The target is a YCII-related domain-containing protein from Paenibacillaceae.

Target sequence: MKLFAVFLRNQNQEHAQEHLQAHIDYLSGLRAEGKVLANGRLLEGWGGIVLFRGSNLDEVLELVKQDPFVIHEVRSYEIFEWDAKWAPNVTIS

Starting antibody Fv, numbered sequentially along each chain: VH: QVQLQESGPELVKPGASVKISCKASGYTFTEGAMSWVKQSNGKSLEWIGIIYPLTGETNYNQKFKGKATLTVDQASSTAYMQLNSLTSEDSAVYYCVRSPFLALDPAYWGQGTTLTVSS VL: DIVLTQSPSSIYASLGERVTLTCKASQDIYKFLNWFQQKPGKSPKTLIYRASKLADGVPSRFSGGGSGQDYSLTISSLEFEDIGIYYCLQGFFNYHTFGGGTRLEIK

Predicted complex (target, then binder):
């Protein structure tokens, strides 16, 4: 399994509130299924970061494209495969 | 290949409890959610609830709160549903279903467990 | 709660005919819609997931489509083995709801 850093940059905010709960629920479900290791809004920044776990870029891209915020162009995305280094007391399985 | 093997048919008396098992194979058990579905009279489908094996978190259809309890054992890749205070209205076929809603894979259904509640 | 309304409730069609079933959601479900078939005495079989993706082993005469609140399942040329009940299921987030089913029979 590989790791992917996904950057969700704010775009058209006109419909953001309409899709916010669906976006939150989608990412929460991905965390619960082990597809997302962590995600969060940049508190004083341009959007949010999502850490994906997947077999390849195409699988991660499909999941990112299903995000309600991406479907409705509330956020754009950039995806990078990430050679993460973990602190000794952090376990990823 | 994904397989869900449910426990065998149950014949029980009103007021009893039953625990139905669903053993999963062919995928990483923690990388999916498990739903439970009731089918009455060979047609009516009702979602009972969902459990996430990774965290043990659950969500229930309000109709089945207090009736059903969902658990998992990650070590054996097995999901369980306990049904309490059985009545004749609980007689149905019960399916476990590897949840389709967030995975790249299609839903996979168990073979079904027939429960008969009879005095 | 998200309500799924299937139509029609029954279809009587001839072999080789094109058949279309619909499923309408009470709100946007972002293509988290699945179709499955159940034959008498058998467990359900998934046909379509994520609104339009064909499950493994499902004949190519089956297709799905739609977005937002409006979804459809099409059988391009009906075969005898397609007799059964077809259900839609929404799988968005941590709860599910089912359509009432569409019974498909051959004339």
């Amino acid at each position: 399994m590989k790791l992917f850093a996904v950057f969700l940059r704010n775009q058209n905010q006109e419909h953001a509130q309409e899709h916010l709960q669906a976006h939150i629920d989608y990412l929460s479900g991905l965390r619960a299924e082990g597809k997302v290791l962590a995600n969060g809004r940049l508190l004083e920044g341009w959007g949010g970061i999502v850490l994906f776990r997947g077999s390849n870029l195409d699988e991660v891209l499909e999941l990112v494209k299903q995000d309600p915020f991406v479907i409705h162009e509330v956020r754009s995305y950039e995806i990078f495969e990430w050679d993460a280094k973990w602190a000794p007391n952090v376990t990823i399985s | 290949q994904v397989q869900l093997q449910e426990s065998g048919p149950e014949l029980v008396k009103p007021g009893a409890s039953v625990k139905i098992s669903c053993k999963a194979s062919g995928y990483t058990f923690t990388e999916g959610a498990m739903s439970w579905v009731k089918q009455s009279n060979g047609k009516s489908l009702e979602w009972i609830g969902i459990i996430y094996p990774l965290t043990g978190e659950t969500n229930y259809n309000q109709k089945f709160k207090g009736k059903a309890t969902l658990t998992v054992d990650q070590a054996s890749s097995t999901a369980y549903m306990q049904l309490n205070s059985l009545t004749s209205e609980d007689s149905a076929v019960y399916y476990c279903v590897r949840s389709p809603f967030l995975a790249l894979d299609p839903a996979y259904w168990g073979q079904g467990t027939t429960l008969t509640v009879s005095s | 709660d998200i309500v799924l309304t299937q139509s029609p409730s029954s279809i009587y069609a001839s072999l080789g005919e094109r058949v279309t079933l619909t499923c309408k959601a009470s709100q946007d479900i972002y293509k988290f819609l699945n179709w499955f078939q159940q034959k008498p005495g058998k467990s359900p079989k998934t046909l379509i997931y994520r609104a339009s993706k064909l499950a493994d082993g499902v004949p190519s005469r089956f297709s799905g489509g739609g977005s937002g609140q409006d979804y459809s399942l099409t059988i391009s040329s009906l075969e005898f083995e397609d007799i059964g009940i077809y259900y839609c299921l929404q799988g968005f987030f941590n709860y599910h709801t089912f359509g009432g089913g569409t019974r498909l029979e051959i004339k």

All structures and outcomes here are computed predictions, and none has been tested by experiment.

The first mutant combines heavy P100R and F101W in CDR-H3 and is a better predicted binder. Heavy Phe101 only grazes target Glu33, whereas the larger tryptophan lies against target Leu30, Glu33, Lys35 and Leu63 and hydrogen-bonds to Glu33 through its backbone. Heavy Gly32 and Leu102 also gain backbone hydrogen bonds with that glutamate. Heavy Arg100 only just reaches it, replacing a proline with no steady contact. The tryptophan looks like the main contributor, but the edits are not tested separately. Both enter the parent sequence, the best design so far, on which the next mutant is built.

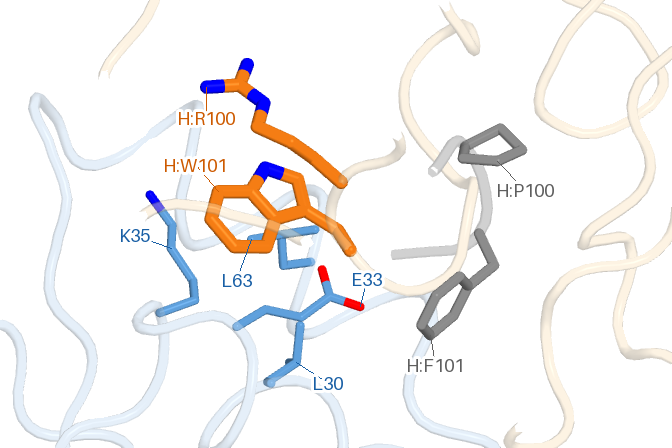
Heavy F101W and P100R near target Leu30, Glu33, Lys35 and Leu63, with the old binder laid onto the new pose (old side chains gray, new ones orange, target residues blue). In every panel, a dashed line is a polar contact in that particular model; the description keeps to bonds found in a majority of the models.

Heavy L54F in CDR-H2, together with light R50S in CDR-L2, is predicted to be advantageous. Heavy Leu54 skims target Arg31, Ala32 and Gly34, while the phenylalanine settles against Gly34, where the lack of a side chain can let a flat ring approach the backbone. Light Ser50 gives up the arginine's salt bridge to target Glu62, so that bridge appears dispensable, at least in this pairing. Both edits join the parent sequence.

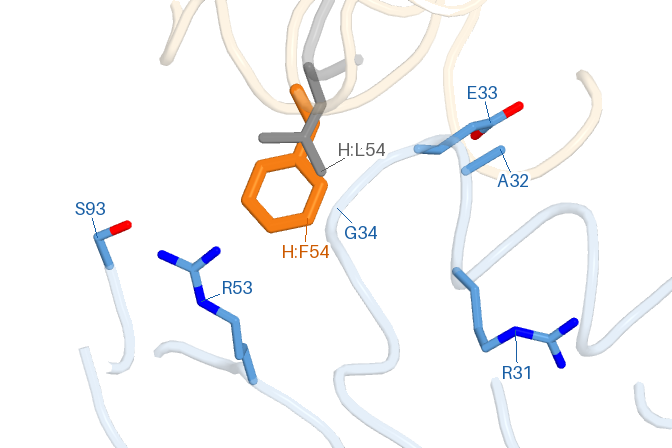
Heavy L54F beside target Arg31, Ala32, Glu33 and Gly34.

With heavy L102M in CDR-H3, predicted binding is essentially unchanged. Like the leucine, the methionine touches target Tyr26, Gly29 and Leu30 and keeps the backbone hydrogen bond to target Glu33. These similarly sized hydrophobic side chains seem to do the same job, and the parent sequence keeps leucine.

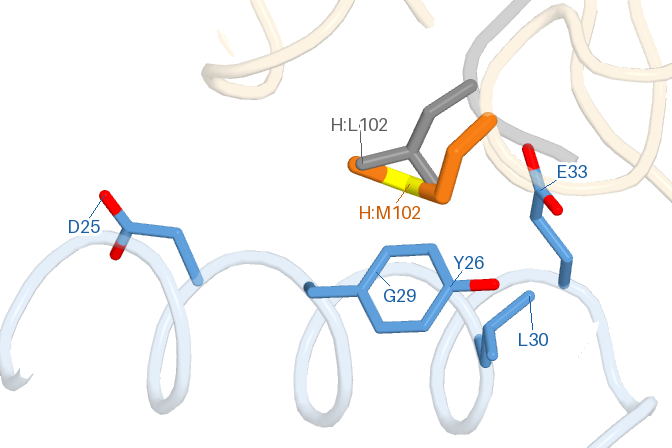
Heavy L102M among target Tyr26, Gly29, Leu30 and Glu33.

The next mutant pairs heavy G32M in CDR-H1 with light F92V in CDR-L3, and the predicted effect is negative. Heavy Met32 loses the glycine's backbone-to-backbone hydrogen bond with target Glu33, and light Val92 keeps none of the phenylalanine's packing against target Ala22, Tyr26 and Pro68. Heavy Leu102 also loses its hold on target Gly29, Leu30 and Glu33. Methionine may crowd a close backbone approach, valine may be too short, or both. Neither edit is kept.

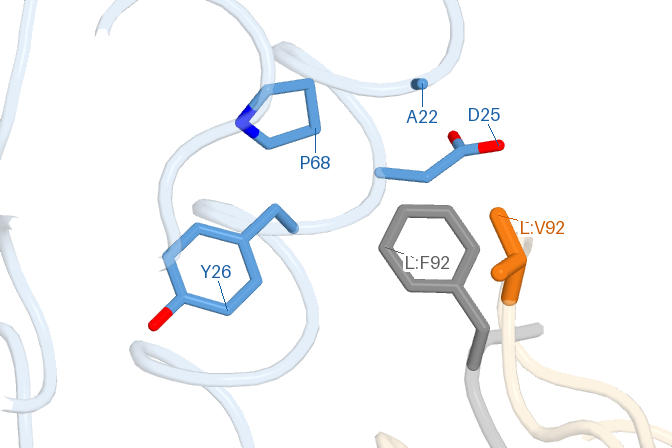
Light F92V near target Ala22, Asp25, Tyr26 and Pro68.

Heavy Y52E, in CDR-H2, gives a far poorer predicted binder. The tyrosine rests against target Ala32 and Glu33, but the mutant cannot be placed reliably on the target, so there are no new contacts to read. A likely explanation is that glutamate removes a broad packing surface while bringing a negative charge close to target Glu33. The tyrosine stays.

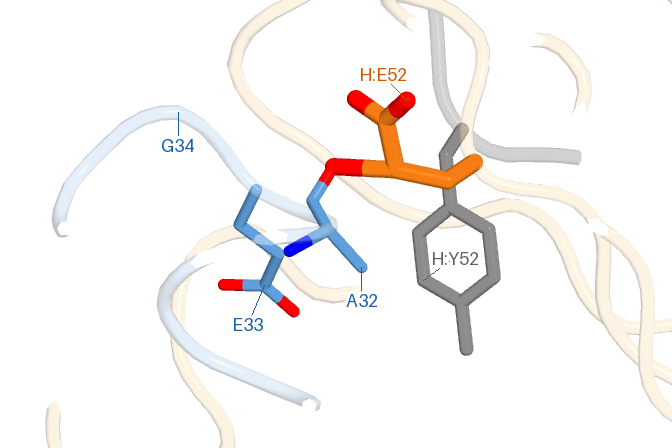
Heavy Y52E with target Ala32, Glu33 and Gly34.

The mutant carrying light F92L is predicted to bind more tightly. The leucine keeps contact with target Tyr26 but gives up the ring's contacts with target Ala22 and Pro68, while heavy Ala33 comes to rest against target Glu33. The local contacts do not explain the gain well. Perhaps leucine eases the overall fit while still reaching Tyr26, which valine in the earlier pair does not. The edit is carried forward.

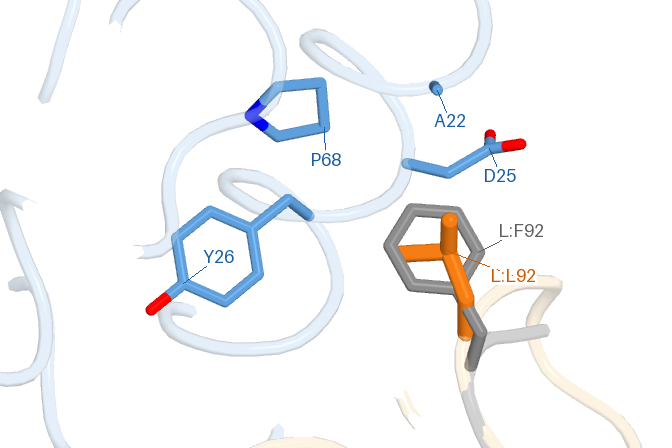
Light F92L near target Ala22, Asp25, Tyr26 and Pro68.

Combining heavy L102F with light F93W, in CDR-L3, is predicted to be damaging. Both side chains grow, yet both make less contact. Heavy Phe102 merely brushes target Tyr26 and Glu33, without the leucine's packing or backbone hydrogen bond. Light Trp93 hardly meets target Ala22, whereas the phenylalanine lies against both Ala22 and Asp25. Light Leu92 also loses target Tyr26. Extra bulk at one or both positions may hold the surfaces apart, and the parent sequence is unchanged.

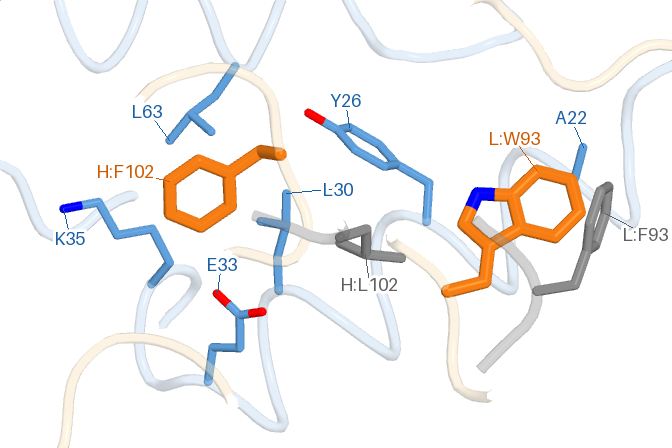
Heavy L102F and light F93W near target Ala22, Tyr26, Leu30 and Glu33, with the old binder laid onto the new pose.

For heavy Y52F with light F93D, the predicted effect is strongly negative. In the parent sequence, heavy Tyr52 meets target Ala32 and Glu33, and light Phe93 meets target Ala22 and Asp25. The mutant has no trustworthy bound arrangement. An aspartate beside target Asp25 would plausibly be repelled, but loss of the tyrosine hydroxyl could matter too. Both edits are dropped.

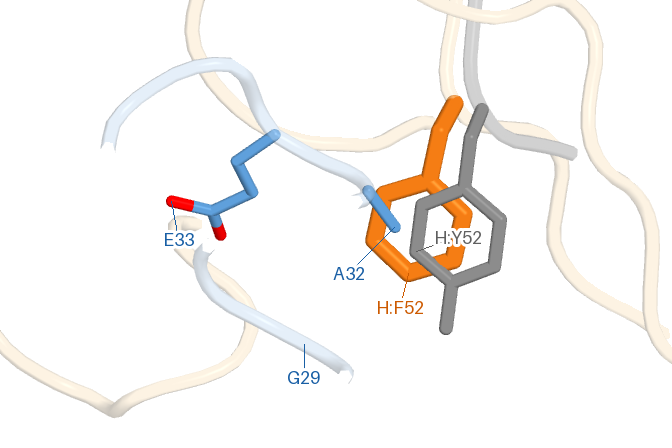
Heavy Y52F beside target Gly29, Ala32 and Glu33.

Heavy L104E, in CDR-H3, yields a mutant predicted to bind more weakly. The leucine's packing against target Tyr26 and Gln66 gives way to a hydrogen bond with Gln66, and the new carboxylate sits close to target Glu62. The backbone bond between heavy Gly32 and target Glu33 also disappears. Charge repulsion and lost contacts probably outweigh the new hydrogen bond, and leucine is retained.

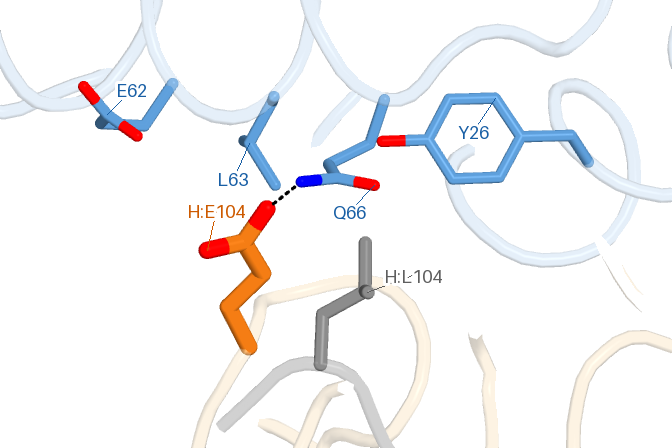
Heavy L104E among target Tyr26, Glu62, Leu63 and Gln66.

The neighboring CDR-H1 edits heavy E31L and G32Y are predicted to be severely damaging. Heavy Glu31 has only glancing contact with target Met1 and Glu33, while heavy Gly32 bonds to the backbone of Glu33. The mutant's position on the target is too uncertain to interpret. A bulky ring where the backbones meet is the likelier cause, though the pair cannot establish that. Neither edit goes forward.

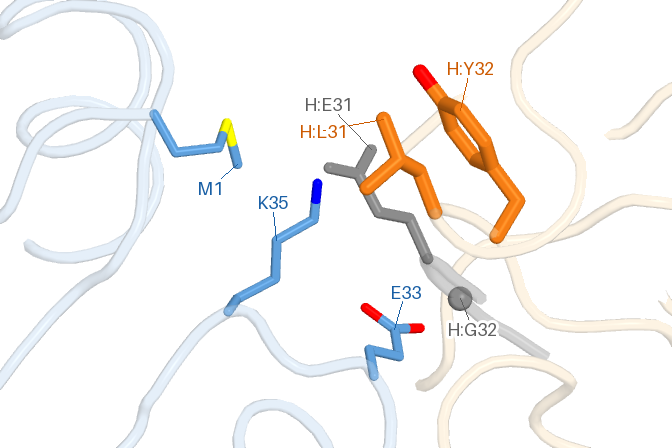
Heavy E31L and G32Y near target Met1, Glu33 and Lys35.

Light D28Y, in CDR-L1, makes a poorer predicted binder. The aspartate hydrogen-bonds to target His72, whereas the tyrosine finds no lasting contact. Elsewhere, light Phe32 gains target Gln66 and heavy Ala33 loses target Glu33. A short hydrogen-bond acceptor seems to suit this histidine better than a large ring, and the aspartate remains.

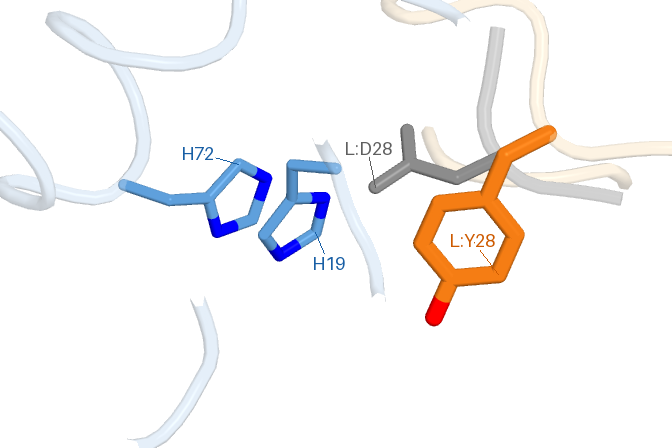
Light D28Y with target His19 and His72.

A mutant with heavy E57V, in CDR-H2, and light D28P is predicted to bind much more weakly. Heavy Val57 sits against target Ala32 more closely than the glutamate does, and heavy Phe54 and Thr55 gain contacts too. However, light Pro28 loses the hydrogen bond to target His72, heavy Gly32 loses its bond with target Glu33, and heavy Trp101 leaves target Leu30. The gains along CDR-H2 apparently cannot offset these losses, whichever edit causes them. Both are discarded.

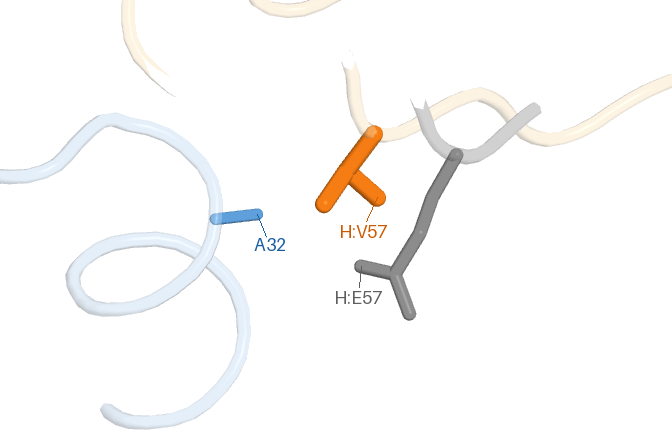
Heavy E57V beside target Ala32.

Heavy L102M returns, now in a parent sequence containing light Leu92, and is predicted to be tolerated, with no clear gain or loss. Methionine again reproduces the leucine's contacts with target Tyr26, Gly29, Leu30 and Glu33. Heavy Thr55 picks up target Ala32, while heavy Ala33 lets go of target Glu33. The parent sequence stays as it is.

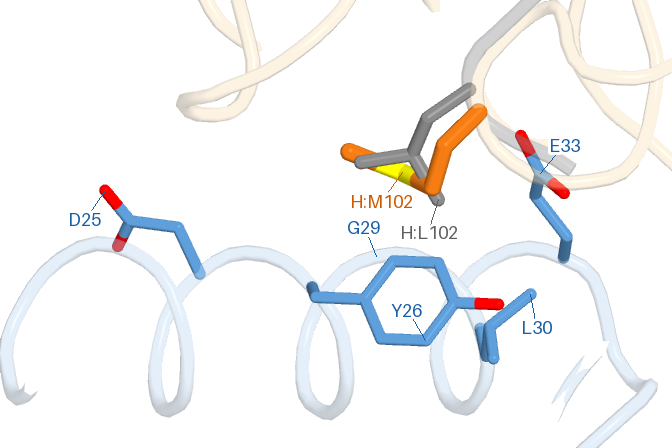
Heavy L102M with target Asp25, Tyr26, Gly29, Leu30 and Glu33.

For heavy A33S, in CDR-H1, the predicted effect is positive. The alanine rests against target Glu33 and the serine touches it only lightly, so the contacts do not account for the improvement. A small polar group may be more comfortable near a carboxylate, but no new hydrogen bond appears. Serine enters the parent sequence.

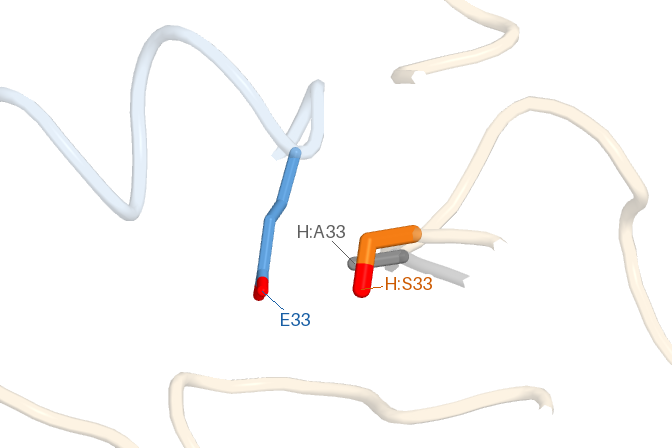
Heavy A33S next to target Glu33.

Together, heavy L104I and light L92K produce a much poorer predicted binder. The isoleucine, which branches closer to the backbone than leucine, keeps target Gln66 but trades Tyr26 for Leu63. The lysine loses the leucine's contacts with target Asp25 and Tyr26 and forms no salt bridge with Asp25. Both positions thus let go of the same tyrosine, which may explain the size of the drop despite new contacts around target Ala32 and Glu33. Both leucines stay.

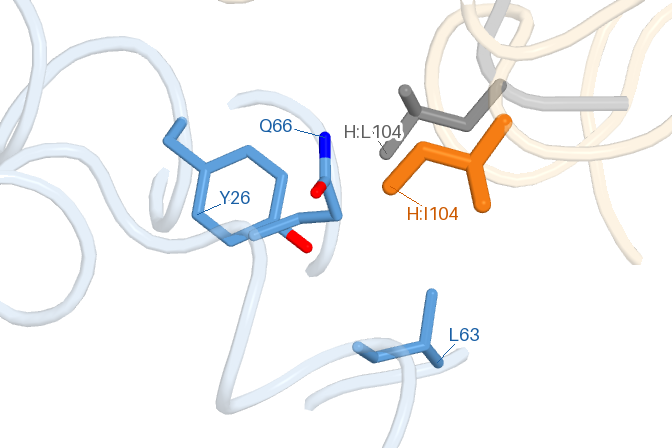
Heavy L104I among target Tyr26, Leu63 and Gln66.

Light Y95P, in CDR-L3, is predicted to be damaging. Neither residue makes a steady contact with the target, yet heavy Gly32 and Leu102 lose their backbone hydrogen bonds with target Glu33, and heavy Leu104 loses target Tyr26. The effect is presumably indirect: removing the ring or restricting the backbone with proline may alter how this loop supports the heavy chain. The edit is not kept.

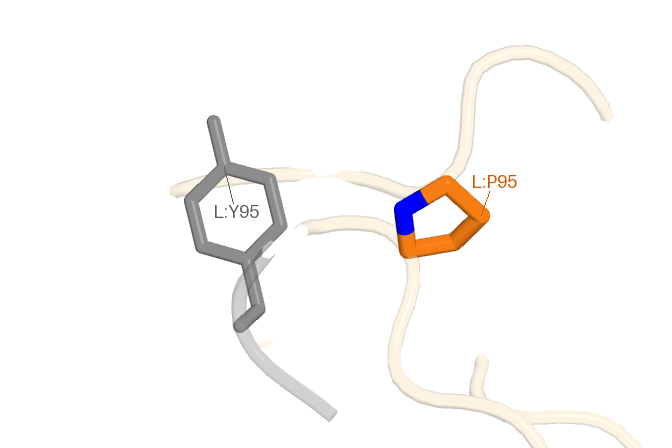
Light Y95P, with the old binder laid onto the new pose and no target residue close enough to draw.

With heavy G32P and Y52W, the antibody is predicted to bind far more weakly. The original residues both engage target Glu33, and the mutant has no dependable placement. Proline lacks a backbone NH and much of glycine's flexibility, while tryptophan may be too large for the tyrosine's spot beside target Ala32. Either could be responsible, and neither is adopted.

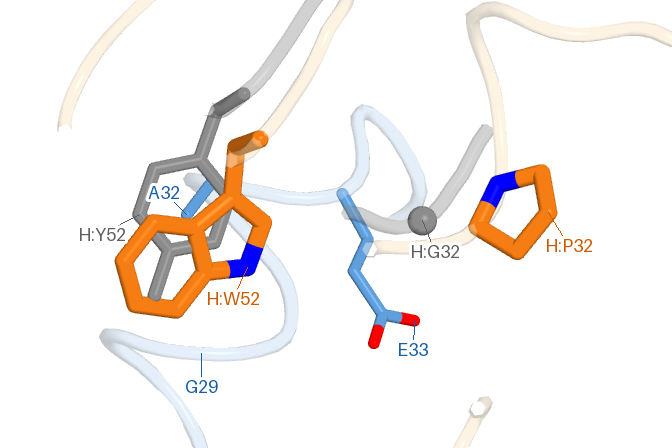
Heavy Y52W and G32P near target Gly29, Ala32 and Glu33.

The best design overall carries heavy A33S, L54F, P100R and F101W with light R50S and F92L. It is a far better predicted binder than the starting antibody, and its interface is modelled with moderate confidence.

Final sequence: VH: QVQLQESGPELVKPGASVKISCKASGYTFTEGSMSWVKQSNGKSLEWIGIIYPFTGETNYNQKFKGKATLTVDQASSTAYMQLNSLTSEDSAVYYCVRSRWLALDPAYWGQGTTLTVSS VL: DIVLTQSPSSIYASLGERVTLTCKASQDIYKFLNWFQQKPGKSPKTLIYSASKLADGVPSRFSGGGSGQDYSLTISSLEFEDIGIYYCLQGLFNYHTFGGGTRLEIK

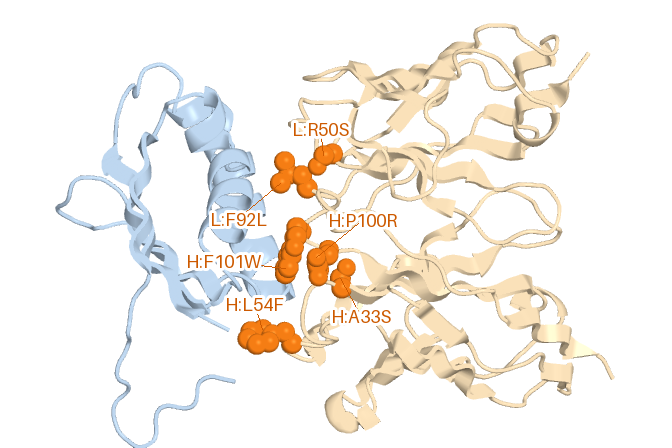
The final complex, with the target pale blue, the binder pale orange and the side chains that differ from the start as orange spheres.

The predictions favor a binder that surrounds target Glu33 and Tyr26. Around Glu33, they favor backbone hydrogen bonds from heavy Gly32, Trp101 and Leu102, with a small serine at heavy 33. Aromatic side chains supply the nearby packing: heavy Trp101, introduced alongside Arg100, reaches target Leu30, Lys35 and Leu63, while heavy Tyr52 and Phe54 cover target Ala32 to Gly34. Around Tyr26, they favor medium-sized hydrophobic side chains, with leucine at heavy 104 and light 92 and either leucine or methionine at heavy 102. Light Phe93 covers target Ala22 and Asp25. Light Phe32 also meets Tyr26, and light Tyr30 spans target His19, Ala22, Pro68 and His72, though no edit tests these two.

The predictions also favor keeping light Asp28, whose bond to target His72 comes and goes, and light Tyr95, which seems to act indirectly. They disfavor new acidic side chains near target Glu33, Glu62 and probably Asp25. On the less direct evidence of paired edits, they also disfavor replacing heavy Gly32, enlarging heavy Leu102 or light Phe93, and giving up contact with target Tyr26.